# Reading an Antibody Interface: Trials Against a Bacterial DUF4248 Protein

The binder covers a helical surface on which leucine, isoleucine and methionine side chains sit among several arginines, with a loop and a lysine at one side. This surface belongs to a DUF4248 domain-containing protein from bacteria. The binder is an antibody Fv, with a heavy chain (HC) and a light chain (LC). Structures and outcomes alike are computed, not measured: the effect of each mutation is inferred from how a structure prediction model judges the interface.

Target sequence: MSAVAEPDYERVAHAHQVAIYRAMTPQQRLQLGLRMNRTMRTLLAAGFRARHPAWTKAEVQRAVSDRILHARTG

Starting binder, the first parent sequence: VH: QVQLQESGGDLVKPGGSLRLSCAASGFTFFQYAMNWVRQAPGKGLEWLSSILSLFGYINYADSVKGRFTISRDNAKNSLYLQMNSLRAEDTAVYYCARIETTEEGEIYADYWGQGTLVTVSS VL: QSALTQPPSASGSPGQSVTISCTGTSSDVGRMYDVSWYQQHPGKAPKLMIYEDSKRPSGVPDRFSGSKSGNTASLTVSGLQAEDEADYFCSSLADAFSLVFGGGTKLTVL

Predicted complex (target, then binder):
Amino acid sequence: MSAVAEPDYERVAHAHQVAIYRAMTPQQRLQLGLRMNRTMRTLLAAGFRARHPAWTKAEVQRAVSDRILHARTG
Amino acid sequence: QVQLQESGGDLVKPGGSLRLSCAASGFTFFQYAMNWVRQAPGKGLEWLSSILSLFGYINYADSVKGRFTISRDNAKNSLYLQMNSLRAEDTAVYYCARIETTEEGEIYADYWGQGTLVTVSS
Amino acid sequence: QSALTQPPSASGSPGQSVTISCTGTSSDVGRMYDVSWYQQHPGKAPKLMIYEDSKRPSGVPDRFSGSKSGNTASLTVSGLQAEDEADYFCSSLADAFSLVFGGGTKLTVL
Repeated sequence: MSAVAEPDYERVAHAHQVAIYRAMTPQQRLQLGLRMNRTMRTLLAAGFRARHPAWTKAEVQRAVSDRILHARTG
Repeated sequence: QVQLQESGGDLVKPGGSLRLSCAASGFTFFQYAMNWVRQAPGKGLEWLSSILSLFGYINYADSVKGRFTISRDNAKNSLYLQMNSLRAEDTAVYYCARIETTEEGEIYADYWGQGTLVTVSS
Repeated sequence: QSALTQPPSASGSPGQSVTISCTGTSSDVGRMYDVSWYQQHPGKAPKLMIYEDSKRPSGVPDRFSGSKSGNTASLTVSGLQAEDEADYFCSSLADAFSLVFGGGTKLTVL
């Protein structure tokens, strides 16, 4: 079984997250965005470590940063 | 004030099932990965499972994969662990903990509940 | 793969300093991730004492310090007090949101 919750629960959880976001102040939205970026970096790093088990910590971080820059321009 | 409170620990027979709950307060629950960690009597800490709602991430330790299911309800600020096919070696105090991330994409467990005892015995 | 080794016990007298080590596996040369340290008194939940190798959360006394060199992290408790008697666990990243813990060190204050 994949690492996915039941579809209805996942959709409800997403809708709840959107509602919380819309109620936030601009400062709160900025802080949420910074946390989401750290979360994405953690997931990307895990993917690169799995595909490149011999990479150093520095190599993984460079790949993560490059992927984030490419996604923002793409 | 961040607070985590586990409940649902009980005495169960081998092969039985039990559902643990963890009530969270004092922080924006959906933004954080959460985990379950257990500690058998007189033993160390064993990570069991983590869940993050933002990207649908769930993972399990090999020792519980296929028997335990982690879930969360972000509207109720609650984390759950469904434990099936319980064995004597599952006897432990079960903790929920909040995972914090670093700027470099690493993690640590910054807040822990007080734990709930599960005893699996004939 | 990602295993952390701690001595099973450590001891010191009040006022002394004790250092507890946490060593990663040899396969992680140059890749030892940030270490966090947890204190656990008997019957109590673990408490975060050190994160990101050397940072202290608010409320943790500065006599607790952490460092890392090569593949070994260290927790140093200076000015030992009776309440420091506890189990201490190191931990680091195992996967994206997965942790590995050391086996723990029982610190005794003589």

Residues are numbered sequentially along each chain. At the start, HC Phe55 and LC Phe97 pack around target Thr39 and Leu43, and HC Phe30 reaches target Ile20 and Leu32. HC Glu100 forms a salt bridge with target Arg35, while HC Glu106 and LC Asp34 do so with target Lys57.

## Trial 1

What does the mutation of HC phenylalanine 30 to isoleucine, in CDR-H1, do?

Result: Predicted binding is unchanged, and the parent sequence stays. Phe30 packs against target Gln17, Ile20 and Leu32, whereas Ile30 keeps only Ile20. The smaller side chain is still greasy, which may be enough here.

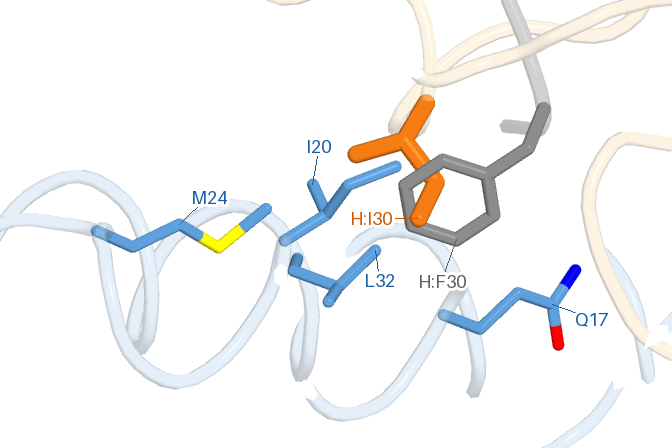
HC phenylalanine 30 to isoleucine, with the old side chain gray, the new one orange and target residues Gln17, Ile20, Met24 and Leu32 blue. Each close-up shows one of several predicted models, with close polar atoms joined by dashes; the text goes by what most predictions agree on, which may be fewer bonds.

## Trial 2

What follows from the mutation of HC glutamate 103 to leucine, in CDR-H3?

Result: The mutation is predicted to be tolerated, with no net change, so the parent sequence is kept. Glu103 only grazes target Arg38 and Arg41; Leu103 packs against Arg38. The side chain seems to contribute little either way, perhaps because its contacts are so slight.

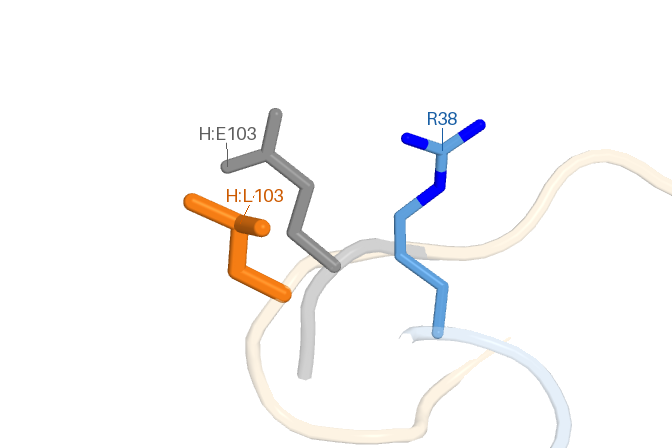
HC glutamate 103 to leucine, beside target Arg38.

## Trial 3

How does the design respond to the mutation of HC glutamate 104 to glutamine, in CDR-H3?

Result: Predicted affinity is about the same, and the parent sequence remains in place. The backbone of Glu104 hydrogen-bonds to target Gln61. Gln104 loses that bond but packs against the same residue, and HC Glu100 gains a salt bridge with target Arg38. These changes may offset one another.

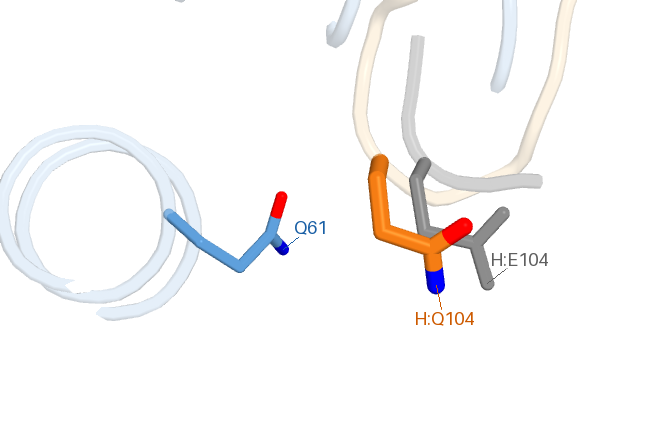
HC glutamate 104 to glutamine, beside target Gln61.

## Trial 4

What happens when four mutations are combined: HC phenylalanine 30 to threonine, tyrosine 57 to tryptophan and threonine 102 to tyrosine, with LC leucine 93 to lysine?

Result: The predicted effect is strongly negative, and the parent sequence stays. Before the change, Phe30 packs on target Gln17, Ile20 and Leu32, and Tyr57 on target Leu43; Thr102 and LC Leu93 make only marginal contacts. The variant's placement on the target is too uncertain to read new contacts from. Swapping greasy Phe30 for small, polar threonine may contribute, but the set cannot be untangled.

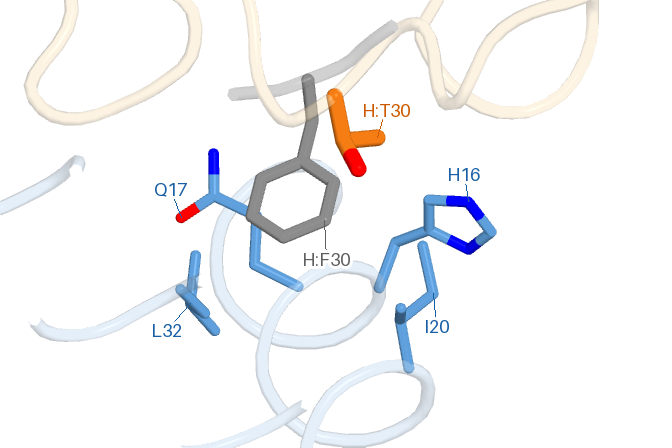
HC phenylalanine 30 to threonine, with the variant laid onto the earlier design's pose, near target His16, Gln17, Ile20 and Leu32.

## Trial 5

What do four HC mutations do together: leucine 52 to methionine, glycine 56 to leucine, tyrosine 57 to leucine and threonine 102 to tryptophan?

Result: Predicted binding is reduced, so none is carried forward. In the parent sequence, Leu52 packs on target Thr39 and Tyr57 on target Leu43, while Gly56 has no steady contact. Again the variant has no reliable placement, so its contacts cannot explain the loss or single out a mutation.

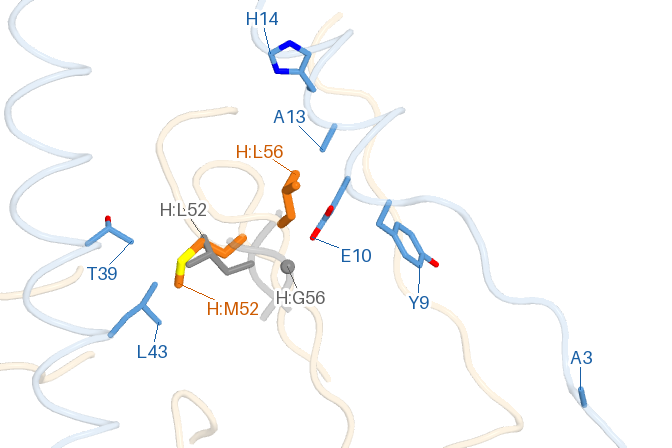
HC leucine 52 to methionine and glycine 56 to leucine, with target Ala3, Tyr9, Glu10, Ala13, His14, Thr39 and Leu43.

## Trial 6

What is the effect of HC phenylalanine 30 to tyrosine, leucine 54 to phenylalanine and glycine 56 to leucine, together with LC arginine 31 to lysine?

Result: The set is predicted to be tolerated, neither better nor worse, and the parent sequence holds. Tyr30 packs on target Ile20 and Met24, and Phe54 gains packing on Leu32, Arg35 and Met36. In exchange, LC Lys31 loses the side-chain hydrogen bond that Arg31 makes to the backbone of target Pro53, and packs on Thr56 instead of Trp55. Gains and losses may roughly balance.

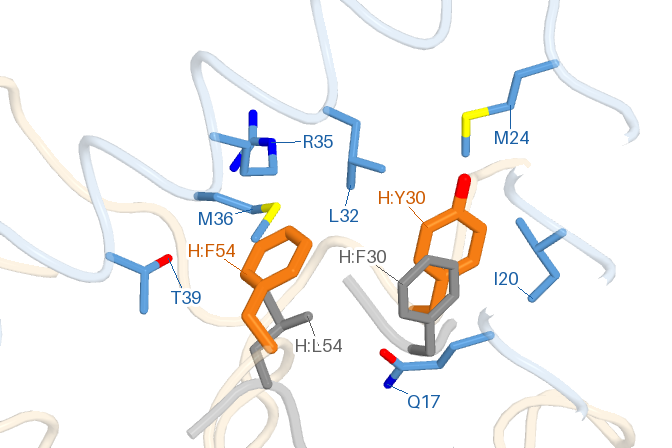
HC phenylalanine 30 to tyrosine and leucine 54 to phenylalanine, among target Gln17, Ile20, Met24, Leu32, Arg35, Met36 and Thr39.

## Trial 7

What do these HC mutations do as a group: tyrosine 32 to proline, serine 53 to leucine, tyrosine 57 to serine and glutamate 104 to valine?

Result: The group is predicted to impair binding, and the parent sequence stays. Tyr32 packs on and hydrogen-bonds to target Arg35; Pro32 touches Thr39 instead. Ser57 loses the packing of Tyr57 on target Leu43, and Leu53 finds no steady partner. Val104 still packs on target Gln61. Losing two aromatic side chains is a plausible cause, though the trial does not separate them.

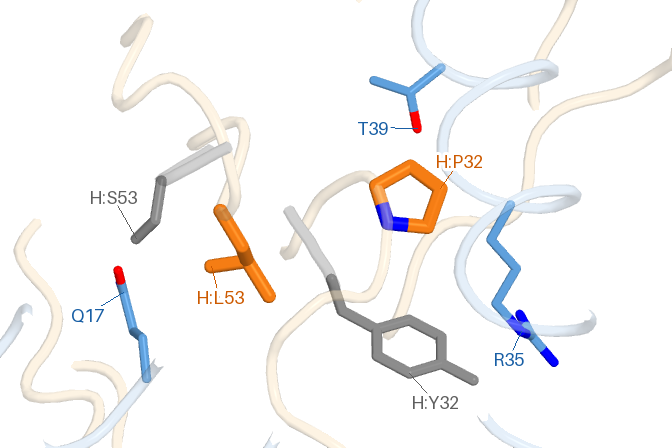
HC tyrosine 32 to proline and serine 53 to leucine, near target Gln17, Arg35 and Thr39.

## Trial 8

What does the mutation of LC phenylalanine 97 to leucine, in CDR-L3, change?

Result: Predicted affinity is lower, and the parent sequence is retained. Phe97 packs on target Thr39, Thr42 and Leu43; Leu97 keeps only Thr42. New contacts elsewhere, including a salt bridge from HC Glu100 to target Arg38, do not make up for it. The likely reason is size: leucine is too small to fill the space of the aromatic ring.

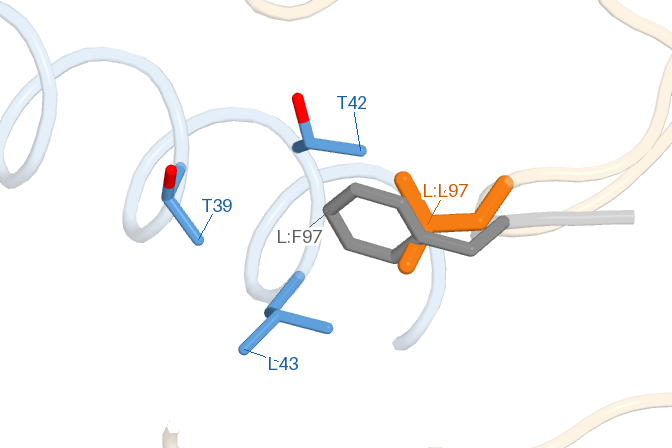
LC phenylalanine 97 to leucine, against target Thr39, Thr42 and Leu43.

## Trial 9

How does the mutation of HC leucine 52 to glutamate, in CDR-H2, fare?

Result: Predicted binding is greatly improved, and this variant becomes the parent sequence. Both Leu52 and Glu52 pack on target Thr39, so the direct contact hardly explains the gain. Nearby, HC Leu54 now packs on target Arg35 and HC Phe55 on Met36. One inference is that a negative charge suits this arginine-rich surface, although no salt bridge from Glu52 is seen.

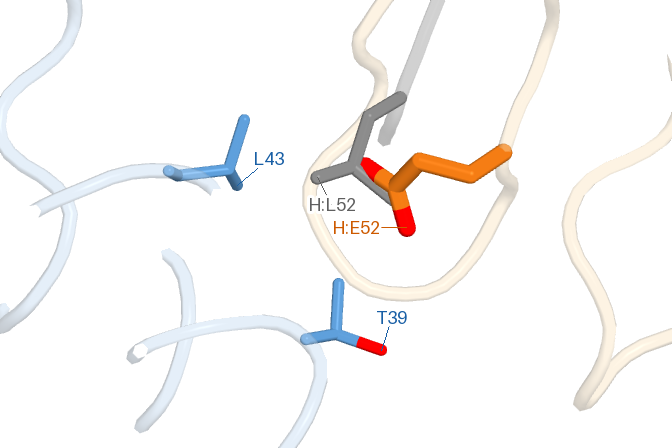
HC leucine 52 to glutamate, near target Thr39 and Leu43.

## Trial 10

What do HC threonine 28 to isoleucine, glutamine 31 to methionine and glutamate 103 to phenylalanine do alongside LC tyrosine 33 to leucine?

Result: The combination is predicted to be advantageous, and all four mutations enter the parent sequence. Ile28 gains packing on target Gln28. Met31 keeps Leu32 and Arg35, adds Gln31, and forms a backbone hydrogen bond to Arg35. Phe103 packs on target Arg41, while LC Leu33 holds the contacts of Tyr33 with Arg49 and Lys57. Added greasy contact in CDR-H1 may help, but the credit remains shared.

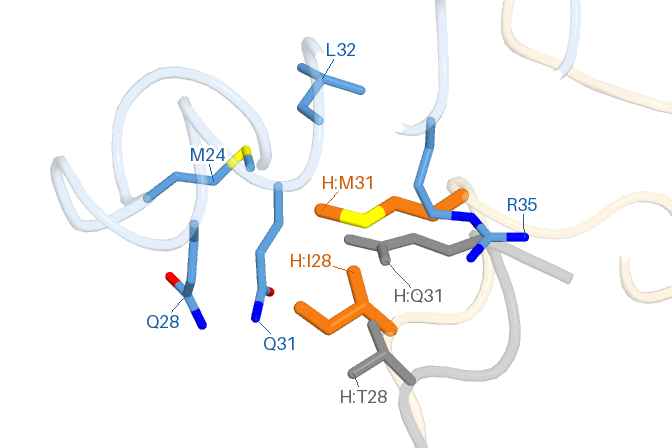
HC glutamine 31 to methionine and threonine 28 to isoleucine, with target Met24, Gln28, Gln31, Leu32 and Arg35.

## Trial 11

What follows from HC threonine 102 to glutamate, glutamate 104 to histidine and glutamate 106 to tyrosine, plus LC phenylalanine 97 to asparagine?

Result: The set is predicted to be severely damaging, and the parent sequence stays. Tyr106 packs on target Lys57 but gives up the salt bridge of Glu106. LC Asn97 only brushes Thr42 and Leu43, where Phe97 packs firmly. His104 loses the backbone bond to Gln61, and Glu102 changes little. The loss of charge pairing and aromatic bulk fits the result, without dividing the blame.

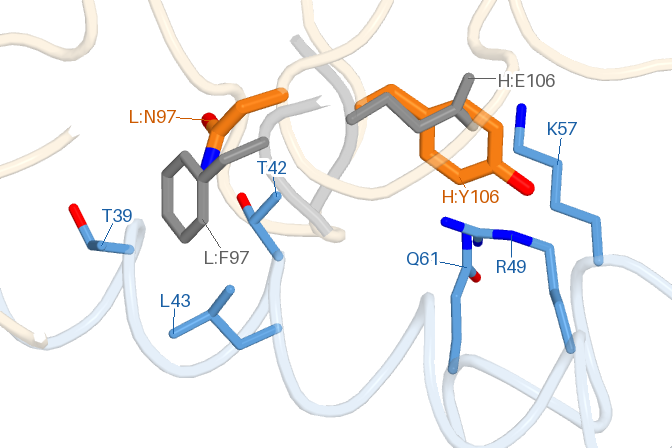
LC phenylalanine 97 to asparagine and HC glutamate 106 to tyrosine, with target Thr39, Thr42, Leu43, Arg49, Lys57 and Gln61.

## Trial 12

What is the effect of HC threonine 102 to tyrosine and glycine 105 to leucine with LC leucine 33 to arginine and aspartate 34 to threonine?

Result: Predicted binding is reduced, and the parent sequence is unchanged. Leu105 gains packing on target Arg41, Thr42, Ala45 and Val64, yet the whole does not benefit. LC Arg33 sits near target Arg49, and LC Thr34 loses the salt bridge of Asp34 with Lys57. Placing positive charge near positive charge is a likely contributor.

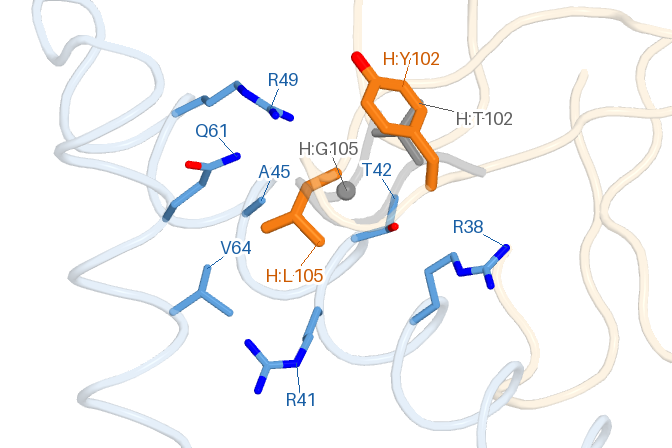
HC glycine 105 to leucine and threonine 102 to tyrosine, among target Arg38, Arg41, Thr42, Ala45, Arg49, Gln61 and Val64.

## Trial 13

What do HC phenylalanine 55 to glycine, tyrosine 57 to isoleucine and threonine 101 to leucine do with LC arginine 31 to glutamine?

Result: The predicted effect is negative, so the parent sequence is kept. Gly55 abandons the packing of Phe55 on target Met36, Thr39, Met40 and Leu43. Ile57 still packs on Leu43, and Leu101 keeps its backbone bond to Arg38. LC Gln31 trades a side-chain bond to the backbone of Ala54 for one to that of Lys57. The missing bulk at position 55 is the clearest loss, though not an isolated one.

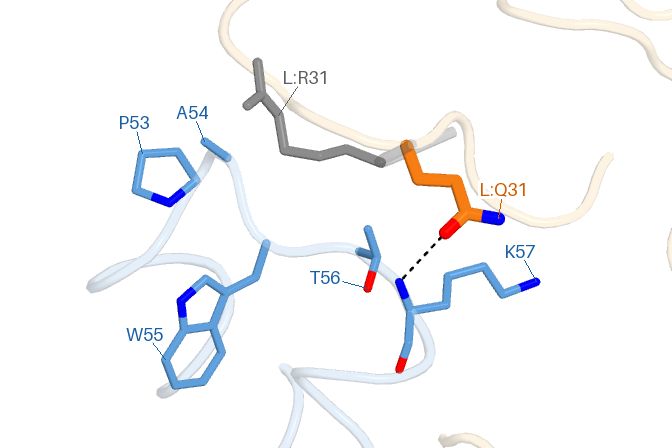
LC arginine 31 to glutamine, beside target Pro53, Ala54, Trp55, Thr56 and Lys57.

## Trial 14

What does the mutation of HC phenylalanine 103 to glutamate do?

Result: Predicted affinity is unchanged, and the parent sequence keeps Phe103. Its packing on target Arg41 gives way to marginal contacts with Arg38, Arg41 and Gln61. Phe103 therefore seems to add little to the gain of Trial 10, which probably rests on the other mutations made there.

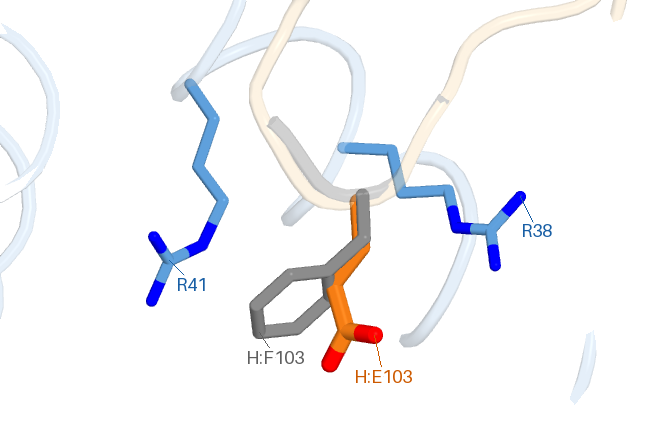
HC phenylalanine 103 to glutamate, near target Arg38 and Arg41.

## Trial 15

How do HC glutamate 52 to phenylalanine, phenylalanine 55 to tryptophan and phenylalanine 103 to leucine fare with LC aspartate 34 to arginine?

Result: Predicted binding is sharply reduced, and the parent sequence stays. Phe52 still packs on target Thr39. Trp55 hydrogen-bonds to Thr39 but loses Met36, and Leu103 makes only slight contact. LC Arg34 replaces a salt bridge with two like charges near target Lys57. Losing acidic side chains at positions 52 and 34 may hurt on this basic surface, but the shares are unknown.

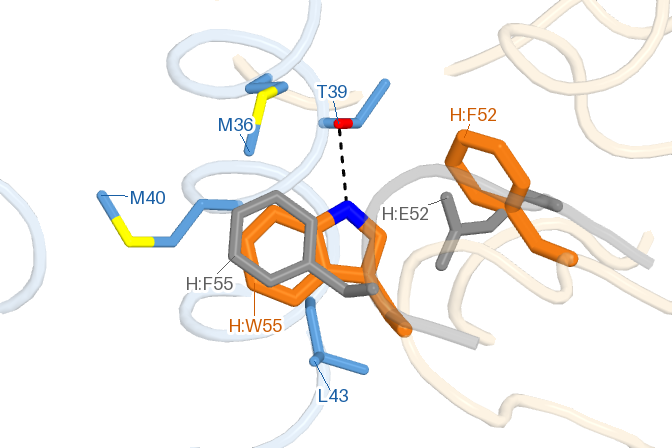
HC phenylalanine 55 to tryptophan and glutamate 52 to phenylalanine, with target Met36, Thr39, Met40 and Leu43.

## Trial 16

What happens with HC phenylalanine 103 to glutamate and glutamate 104 to tyrosine, plus LC aspartate 34 to serine and leucine 93 to asparagine?

Result: The set is predicted to be tolerated, with no gain, and the parent sequence remains. Tyr104 still packs on target Gln61 but loses the backbone bond. LC Ser34 loses the salt bridge with Lys57, and LC Asn93 touches Arg49 as lightly as Leu93 does. The remaining contacts may be enough to absorb these losses.

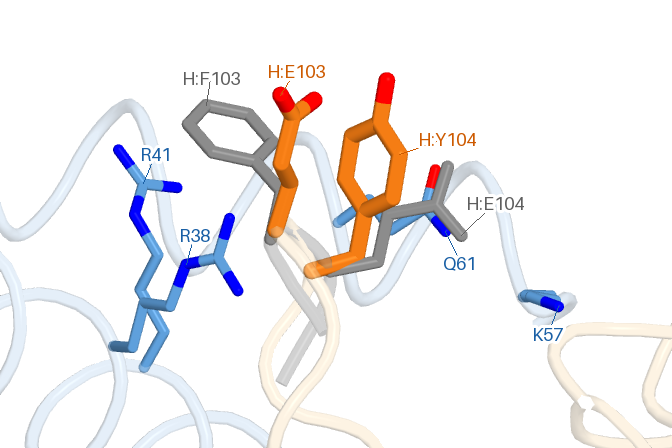
HC glutamate 104 to tyrosine and phenylalanine 103 to glutamate, near target Arg38, Arg41, Lys57 and Gln61.

## Trial 17

What does the mutation of HC glutamate 104 to glycine do?

Result: Predicted binding is unchanged, so the parent sequence stands. Gly104 has no side chain to pack on target Gln61 and also loses the backbone bond, leaving faint contacts with Arg49 and Gln61. This edge of the interface appears to carry little weight.

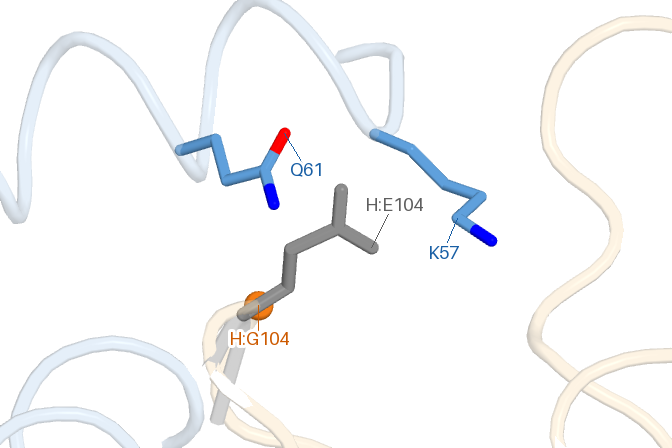
HC glutamate 104 to glycine, beside target Lys57 and Gln61.

## The best design

The best design overall is the parent sequence set in Trial 10. It carries HC Ile28, Met31, Glu52 and Phe103 with LC Leu33, and its predicted binding is far better than that of the start.

Final binder: VH: QVQLQESGGDLVKPGGSLRLSCAASGFIFFMYAMNWVRQAPGKGLEWLSSIESLFGYINYADSVKGRFTISRDNAKNSLYLQMNSLRAEDTAVYYCARIETTFEGEIYADYWGQGTLVTVSS VL: QSALTQPPSASGSPGQSVTISCTGTSSDVGRMLDVSWYQQHPGKAPKLMIYEDSKRPSGVPDRFSGSKSGNTASLTVSGLQAEDEADYFCSSLADAFSLVFGGGTKLTVL

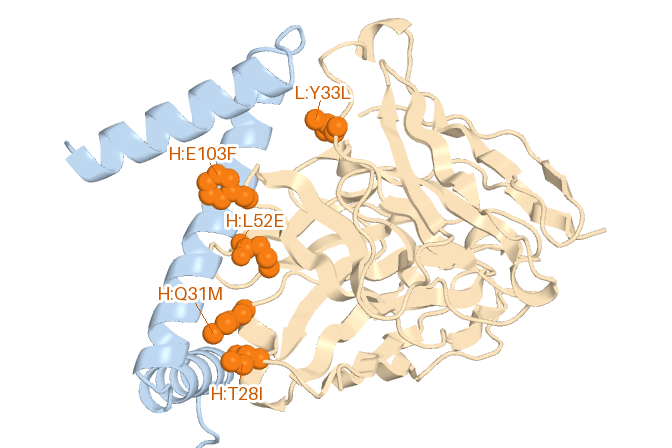
The whole final complex, with the target pale blue, the binder pale orange and the side chains that differ from the start as orange spheres.

## What this target wants from a binder

The predictions favor an aromatic side chain at LC 97, where leucine alone is costly, over target Thr39, Thr42 and Leu43. Bulk at HC 55 also looks valuable beside Met36 and Met40, though it is tested only in combinations. At HC 30, isoleucine is tolerated alone and tyrosine within a set; the one set with threonine fails.

Glutamate at HC 52 has the strongest single support. Greasy residues at HC 28 and 31 are promising, but their gain is shared. Acidic residues facing Lys57 make sense at HC 106 and LC 34, yet serine at LC 34 is tolerated within a set, so that salt bridge may not be essential. HC Glu100 pairs with Arg35 but is never varied.

HC 103 and 104 are permissive and offer room to change other properties. The predictions advise against shrinking LC Phe97, and suggest caution about adding positive charge near Arg49 or Lys57, or removing bulk at HC 55.